# Shaping a minibinder against a tail assembly chaperone

Our target is a tail assembly chaperone from Microbacterium, or possibly one domain of it.

Target sequence: MNNEDFDLDALLAEADDLIANREPELVDVKLGKRMVGVRYMPMSGTDWRTLTLKHPPRPDIRQDLNLGYNVDAVAAAYTDVVLIDGDKVVSLIRKDAEGNDYSVWPKVYARLTKTGLDDVTASMWAAHERAPERLVVDAGKASPGSRKKKPS

We start from this 79-residue helical minibinder: MNLEELLKLEKRKRKELVKVRRAMFHLYSNNYSNKEDFAANPKGKKVPKEYERISEEYPEVKKQVRKAKAKEKREKKKQ

Co-folded model of the target and the binder:
């Protein structure tokens, strides 16, 4: 048997290892008078797609239209976010009156400075939407209008 | 580099990463339908290069910090 044959099981195991070993992202922001870290785990491709589809672009916001999603709504709805205060990891999960878990991340997000909002949204974009290195470098050489299709 | 110097380097590189991600995000979010106009923009050439460079450098610095922390922990236990 030739070892050059396609091995789907080995590829799936490699993919699982990459997901299991993904690194958290960290963005320092000002919250009130303190500097804290916003730490979040990058999502799988399917989770990110689901999240961005739930929050369609605002029709009057060019940034949203170019990206294909509501930049603020996606960031505020992000799951798996904690705050870092020095060495302490601060959970953002609380319980409602019925004992159900909910995140206060949207409340934190709403209280960030404009710089903090910009940094968090750009970080989440970079972690999930970063263009392939060669395609970004070569994009200025492509014909105008050749990019009419949207990923999805 | 010792651990203290690596920690300072890591913090500086994280700040650079955030800055270049924001610049790239804003540049990419502007309309790129006219590629000739984008290529003529000085930021259109510089920002993507810095984005790629810093995006590759920061994980390496984080790796060096982790190695230095593990080394110091082992050496303290032997002393």
């Amino acid at each position: 048997m030739n070892n050059e044959d396609f091995d789907l099981d080995a590829l799936l195991a490699e993919a699982d290892d990459l997901i299991a070993n993904r690194e958290p992202e960290l963005v320092d922001v000002k919250l009130g008078k303190r500097m804290v870290g916003v730490r979040y785990m990058p999502m799988s491709g399917t989770d990110w797609r689901t999240l961005t589809l739930k929050h369609p672009p605002r029709p009057d916001i060019r940034q949203d239209l170019n990206l294909g999603y509501n930049v603020d709504a996606v960031a505020a709805a992000y799951t798996d976010v904690v705050l870092i205060d020095g060495d302490k990891v601060v959970s953002l999960i609380r319980k409602d009156a019925e004992g159900n878990d909910y995140s206060v991340w949207p409340k934190v997000y709403a209280r960030l400075t404009k710089t903090g909002l910009d940094d968090v949204t750009a970080s989440m974009w970079a972690a999930h939407e970063r263009a392939p290195e060669r395609l970004v470098v070569d994009a200025g050489k492509a014909s105008p209008g050749s990019r009419k299709k949207k990923p999805s | 580099m010792n651990l203290e110097e690596l920690l300072k380097l890591e913090k500086r590189k994280r700040k650079e990463l955030v800055k270049v991600r924001r610049a790239m995000f804003h540049l990419y979010s502007n309309n790129y339908s006219n590629k000739e106009d984008f290529a003529a923009n000085p930021k259109g050439k510089k920002v993507p290069k810095e984005y790629e460079r810093i995006s590759e450098e920061y994980p390496e610095v984080k790796k060096q910090v982790r190695k230095a922390k593990a080394k110091e922990k082992r050496e303290k236990k032997k002393q």

The site combines a helical face of the target, including L67, W125 and R130, with an acidic stretch from E23 to D28. The binder meets it with its first and third helices. Every structure and outcome here is computed, and none comes from a binding measurement. Each candidate adds edits to the best design so far.

## H26F, E52D and S55R

We begin with binder E52, which forms a salt bridge with target R130. Binder H26 and S55 only graze target D118 and R130, respectively.

Predicted binding drops far below the start, which we keep. D52 pairs with target R130 and R134, and F26 rests against target D118, but the binder shifts and loses touch with target V71. These contacts leave so large a drop unexplained.

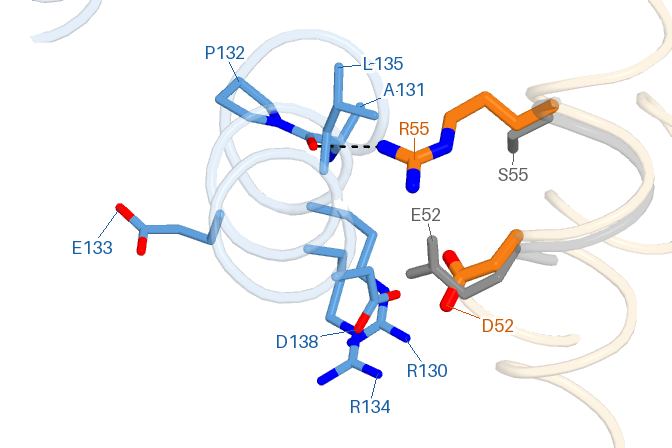
E52D and S55R near target R130 and R134, with old side chains gray, new ones orange and target residues blue. Throughout, dashed lines are the polar contacts of just the one model drawn; the description keeps to bonds found in a majority of the models.

## V18Q and K35H

On helix 1, V18 lies against target D119. On helix 2, K35 has no lasting partner.

The change is predicted to help binding, so both edits carry forward. In a shifted pose, Q18 hydrogen-bonds to target D119 and the backbone of D28, while H35 stays free. An amide plausibly suits this acidic spot better than valine, which cannot donate such bonds.

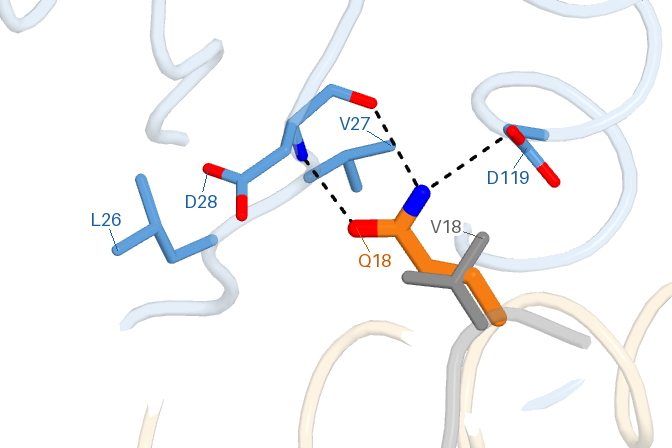
V18Q beside target V27, D28 and D119.

## M24K, Y28F and Y51K

Binder M24 and Y28 both lean on target W125 and R130. From helix 3, Y51 covers target A126, R130 and P132.

This candidate is a far weaker predicted hit than the best design so far. The pose moves, K51 loses the target, and K24 and F28 keep target W125 but release R130. Lysines probably fit poorly beside an arginine and nonpolar surface, though no edit is isolated.

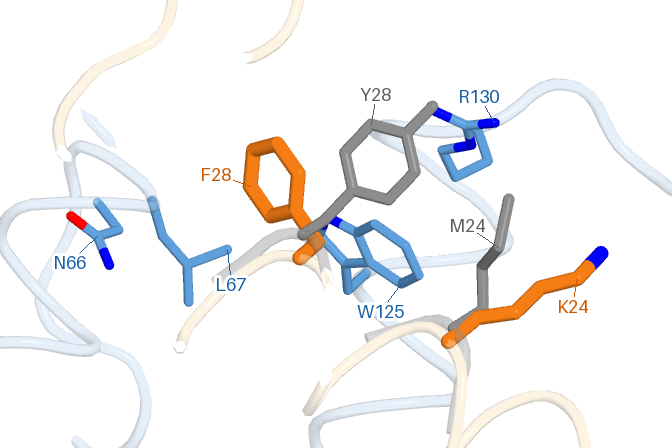
Y28F and M24K around target L67, W125 and R130.

## E16Q and S29T

Binder E16 makes no steady contact, while S29, further along helix 1, touches target Q63, N66 and L67.

Modelled binding moves neither up nor down, and we keep neither edit. Despite a shifted pose, T29 repeats serine's contacts and Q16 stays free. Either small hydroxyl side chain seems to serve.

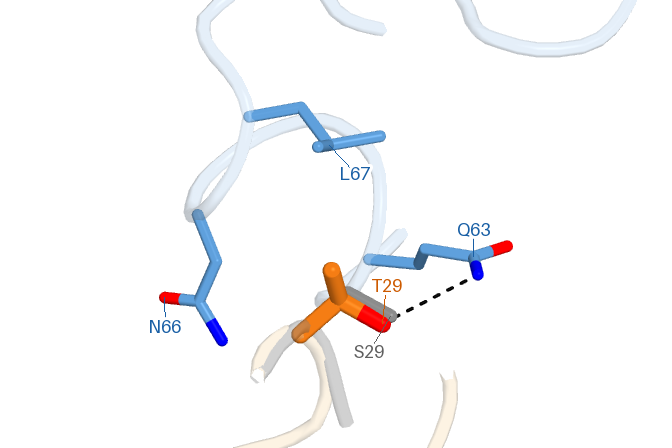
S29T beside target Q63, N66 and L67.

## R21I, M24R and E52L

Binder R21 pairs with target E25, M24 rests on target W125 and R130, and E52 hydrogen-bonds to the target backbone at E133 and R134.

Together, these edits hurt predicted binding badly. The binder shifts, I21 and L52 trade polar bonds for packing, and R24 pairs with target E133 but sits near R130. Repulsion and lost hydrogen bonds may both contribute.

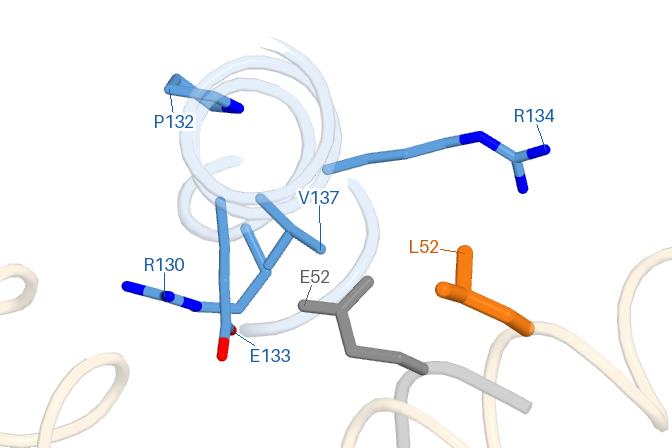
E52L near target E133, R134 and V137.

## E56V and R66F

Now consider two salt bridges from helix 3: E56 to target R134, and R66 to target E23.

We get a comparable predicted hit, and the best design so far stands. V56 still lies against target R134, while F66 has no steady partner. Both bridges appear dispensable, perhaps because water competes for these charges.

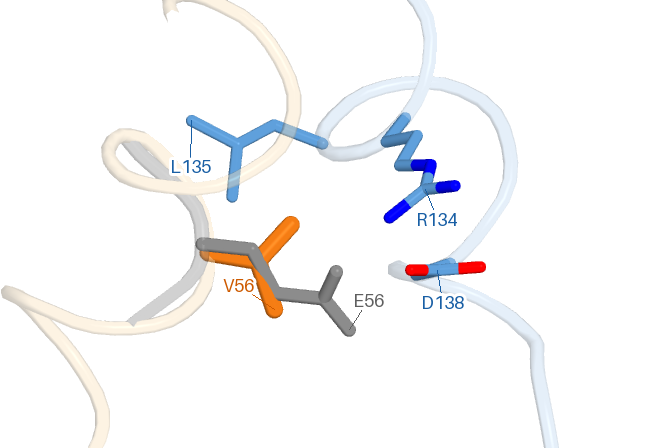
E56V near target R134, L135 and D138.

## S29T, Y32F and P48I

Binder S29 hydrogen-bonds to target Q63, and loop residue Y32 bonds through its backbone to target N66. P48, in helix 3, has no regular contact.

Per the model, binding moves upward, and we keep all three. T29 loses the bond to target Q63, F32 retains its backbone bond, and I48 brushes target R130. Elsewhere, binder H35 settles against target W125 and binder R21 bonds to target S123, so the benefit may be indirect.

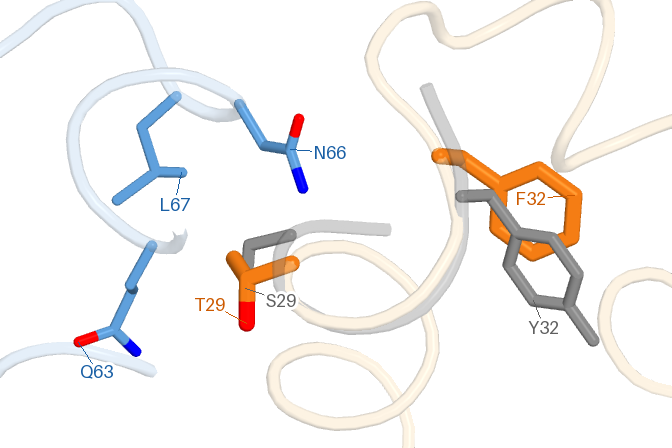
S29T and Y32F beside target Q63, N66 and L67.

## R21I, H26L and T29S

Along helix 1, R21 bonds to target E25 and S123, H26 rests on target D118, and T29 meets target Q63 and L67.

The change is neutral for predicted binding and is set aside. I21 lies on target A122 and A126, L26 keeps histidine's contact, and S29 regains the bond to target Q63. The new contacts may offset arginine's lost bonds.

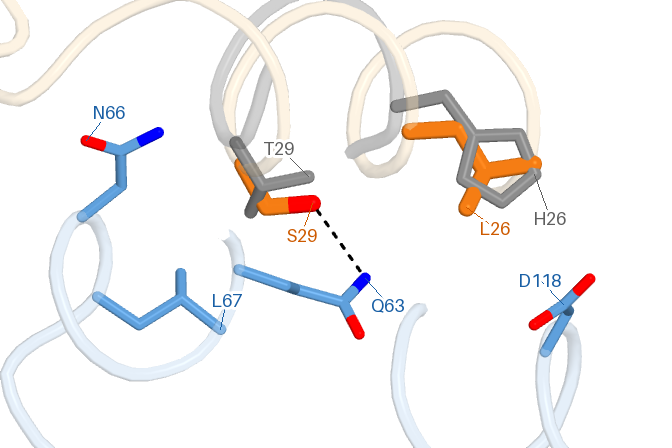
T29S and H26L near target Q63, L67 and D118.

## R21K, Q64E and R74K

Binder R21 bridges to target E25, whereas Q64 and R74, on the binder's third helix, have no stable partners.

The predicted hit is comparable to the best design so far, which stays. K21 preserves the salt bridge, and E64 and K74 remain free, so the interface presumably notices little.

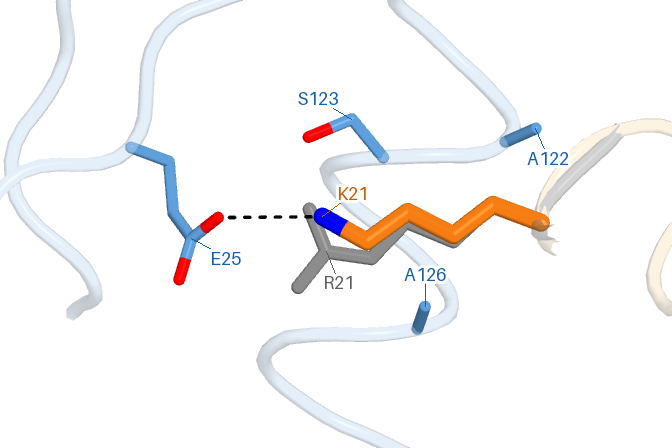
R21K among target E25, S123 and A126.

## M24L, F32D and Y51R

Binder M24 touches target W125 and R130, and F32 bonds through its backbone to target N66. Binder Y51 lies on target R130 and P132, hydrogen-bonding to the former's backbone.

Computed binding moves downward. In a shifted pose, L24 keeps only target W125, D32 pairs with target R62, and R51 touches only target E133. Losing tyrosine's ring and hydroxyl is a plausible cause, though the edits come together.

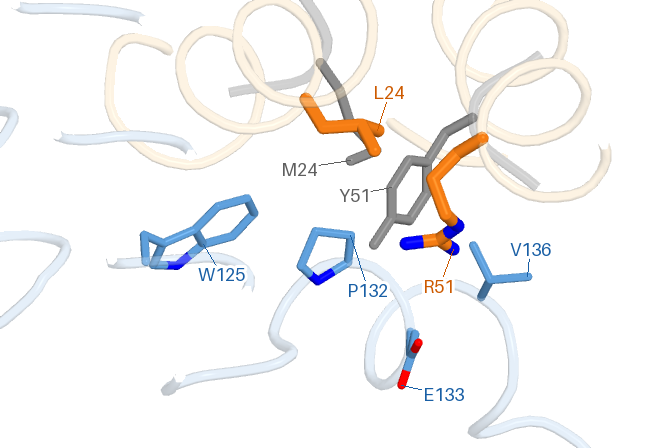
Y51R and M24L near target W125, P132 and E133, with the old binder laid onto the new pose.

## R14K, Q18E and E60F

Binder R14 pairs with target D28, Q18 bonds to target D28 and D119, and binder E60 is unengaged.

These edits hurt predicted binding. K14 keeps the salt bridge and F60 stays free, but E18 puts a negative charge beside both target aspartates. Repulsion is a likely contributor.

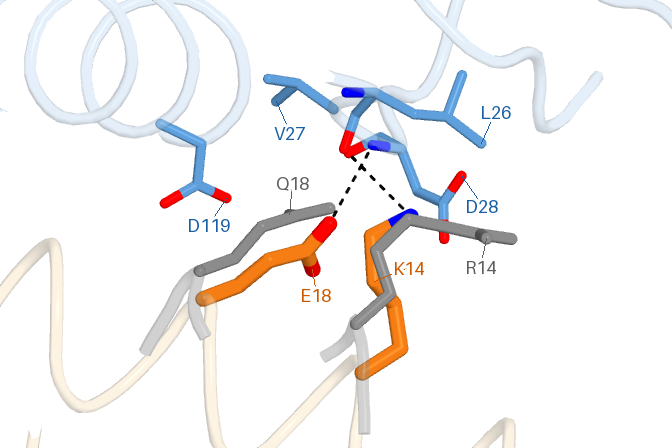
Q18E and R14K beside target L26, D28 and D119.

## H26L and T29S

Back on helix 1, H26 sits against target D118, and T29 against target Q63 and L67.

The model gives a comparable hit, so nothing carries forward. L26 holds the same contact, and S29 adds a bond to target Q63. This pair fares similarly with or without R21I, suggesting that isoleucine there costs little.

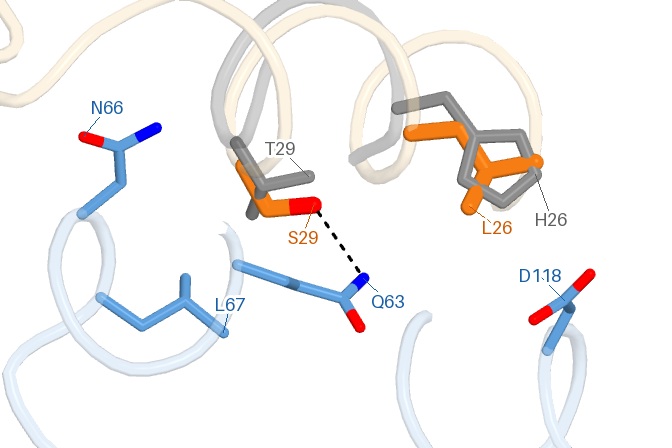
T29S and H26L with target Q63, N66, L67 and D118.

## R14K, R22A and F38M

Binder R14 meets target L26 and D28, while R22 lies on target D118 and pairs with D119. Binder F38 just skims target R130.

Expected binding falls below the best design so far. K14 keeps its bridge with less packing, A22 hardly reaches the target, and M38 has no steady contact. The lost bridge may matter, although R14K appears in both weaker candidates that edit this position.

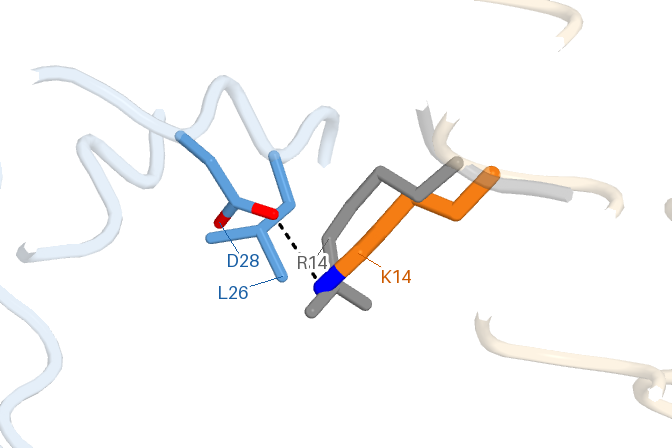
R14K beside target L26 and D28.

## T29S, H35Y and A39D

Binder T29 rests on target Q63 and L67. On helix 2, H35 now touches target W125, E129 and R130, while A39 has no partner.

The change helps predicted binding, and all three edits stay. Y35 hydrogen-bonds to target W125 and E129, D39 forms a salt bridge with target R130, and S29 bonds to target Q63. Since T29S also appears in neutral candidates, the helix 2 pair probably supplies the gain.

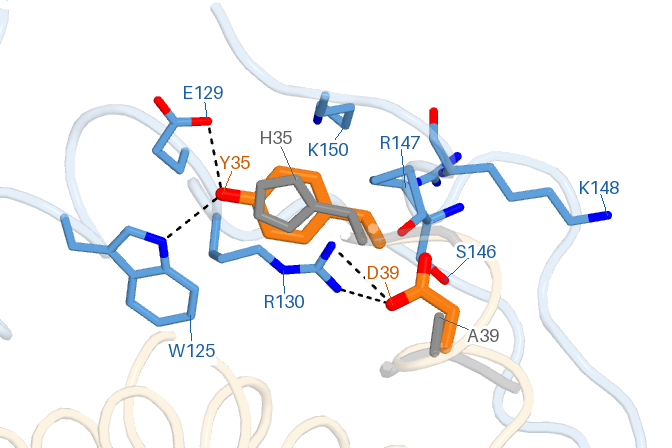
H35Y and A39D near target W125, E129 and R130.

## R21V, F25I and K62R

Binder F25 nestles among target Q63, L67, V71, T121, A122 and W125. Binder R21 and K62 pair with target E25 and E23, respectively.

This is a comparable predicted hit, and we leave it. I25 retains target L67, A122 and W125, V21 rests on target A122 and A126, and R62 keeps its bridge while bonding to the backbone of target P24. Gains may balance losses here.

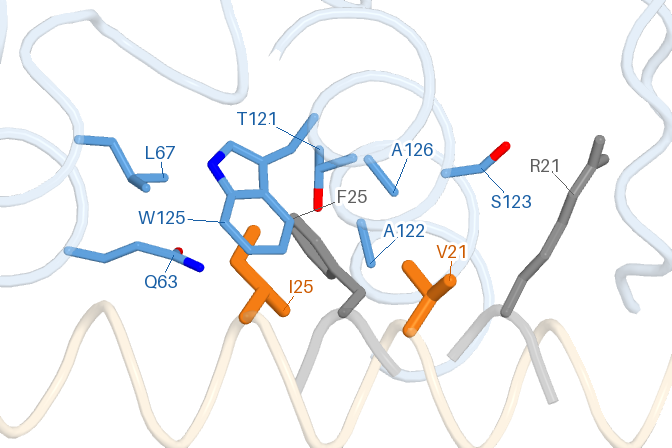
F25I and R21V among target L67, A122, W125 and A126.

## R14V, Y28H and R66H

Binder R14 bridges to target D28, Y28 lies across target L67 and W125, and R66 only grazes target E23.

Modelled binding moves downward. V14 loses the bridge, H28 keeps only target W125, and H66 is unengaged. The missing charge pair and reduced packing could each contribute.

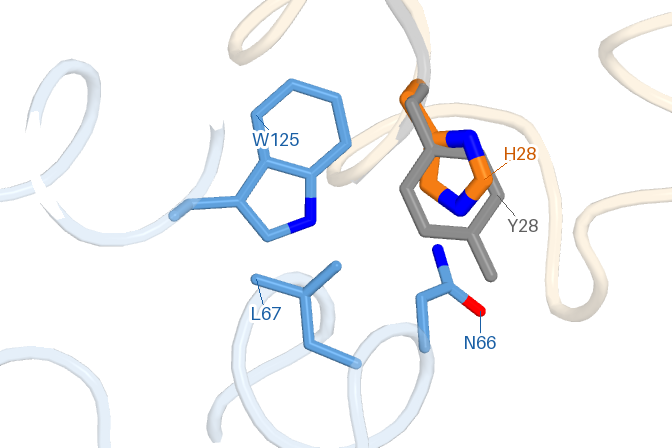
Y28H beside target N66, L67 and W125.

## What this target wants from a binder

The best design overall carries V18Q, Y32F, K35Y, A39D and P48I, with position 29 back at serine. It is predicted to bind far better than the start, with a confidently modelled interface.

Final sequence: MNLEELLKLEKRKRKELQKVRRAMFHLYSNNFSNYEDFDANPKGKKVIKEYERISEEYPEVKKQVRKAKAKEKREKKKQ

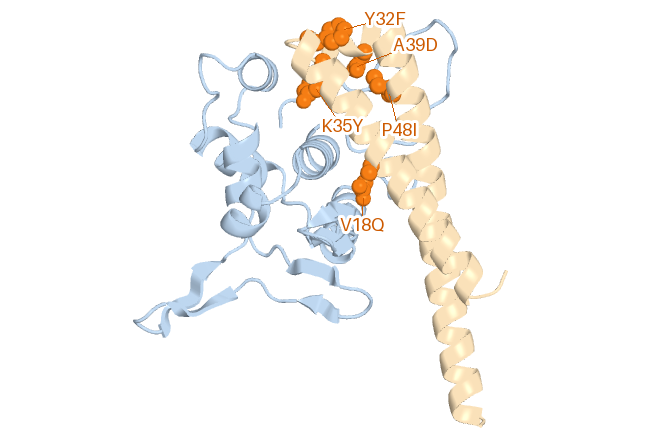
The final complex, with the target pale blue, the binder pale orange and side chains that differ from the start as orange spheres.

On the target's acidic side, the predictions favor positive charges and hydrogen-bond donors: binder R14, Q18 and R22, facing target D28 and D119. Around target L67 and W125, they favor hydrophobic and aromatic side chains, namely binder M24, F25 and Y28, with serine or threonine at 29. Around target R130, they favor binder tyrosines at 35 and 51 and an aspartate at 39.

Binder position 21 appears tolerant, accepting basic or branched nonpolar side chains, and the salt bridges from 56 and 66 seem optional. The predictions argue against an acid at binder position 18, positive charges at 24 or 51, and small side chains at 14 or 22. Because the edits come in groups, each of these preferences remains an inference.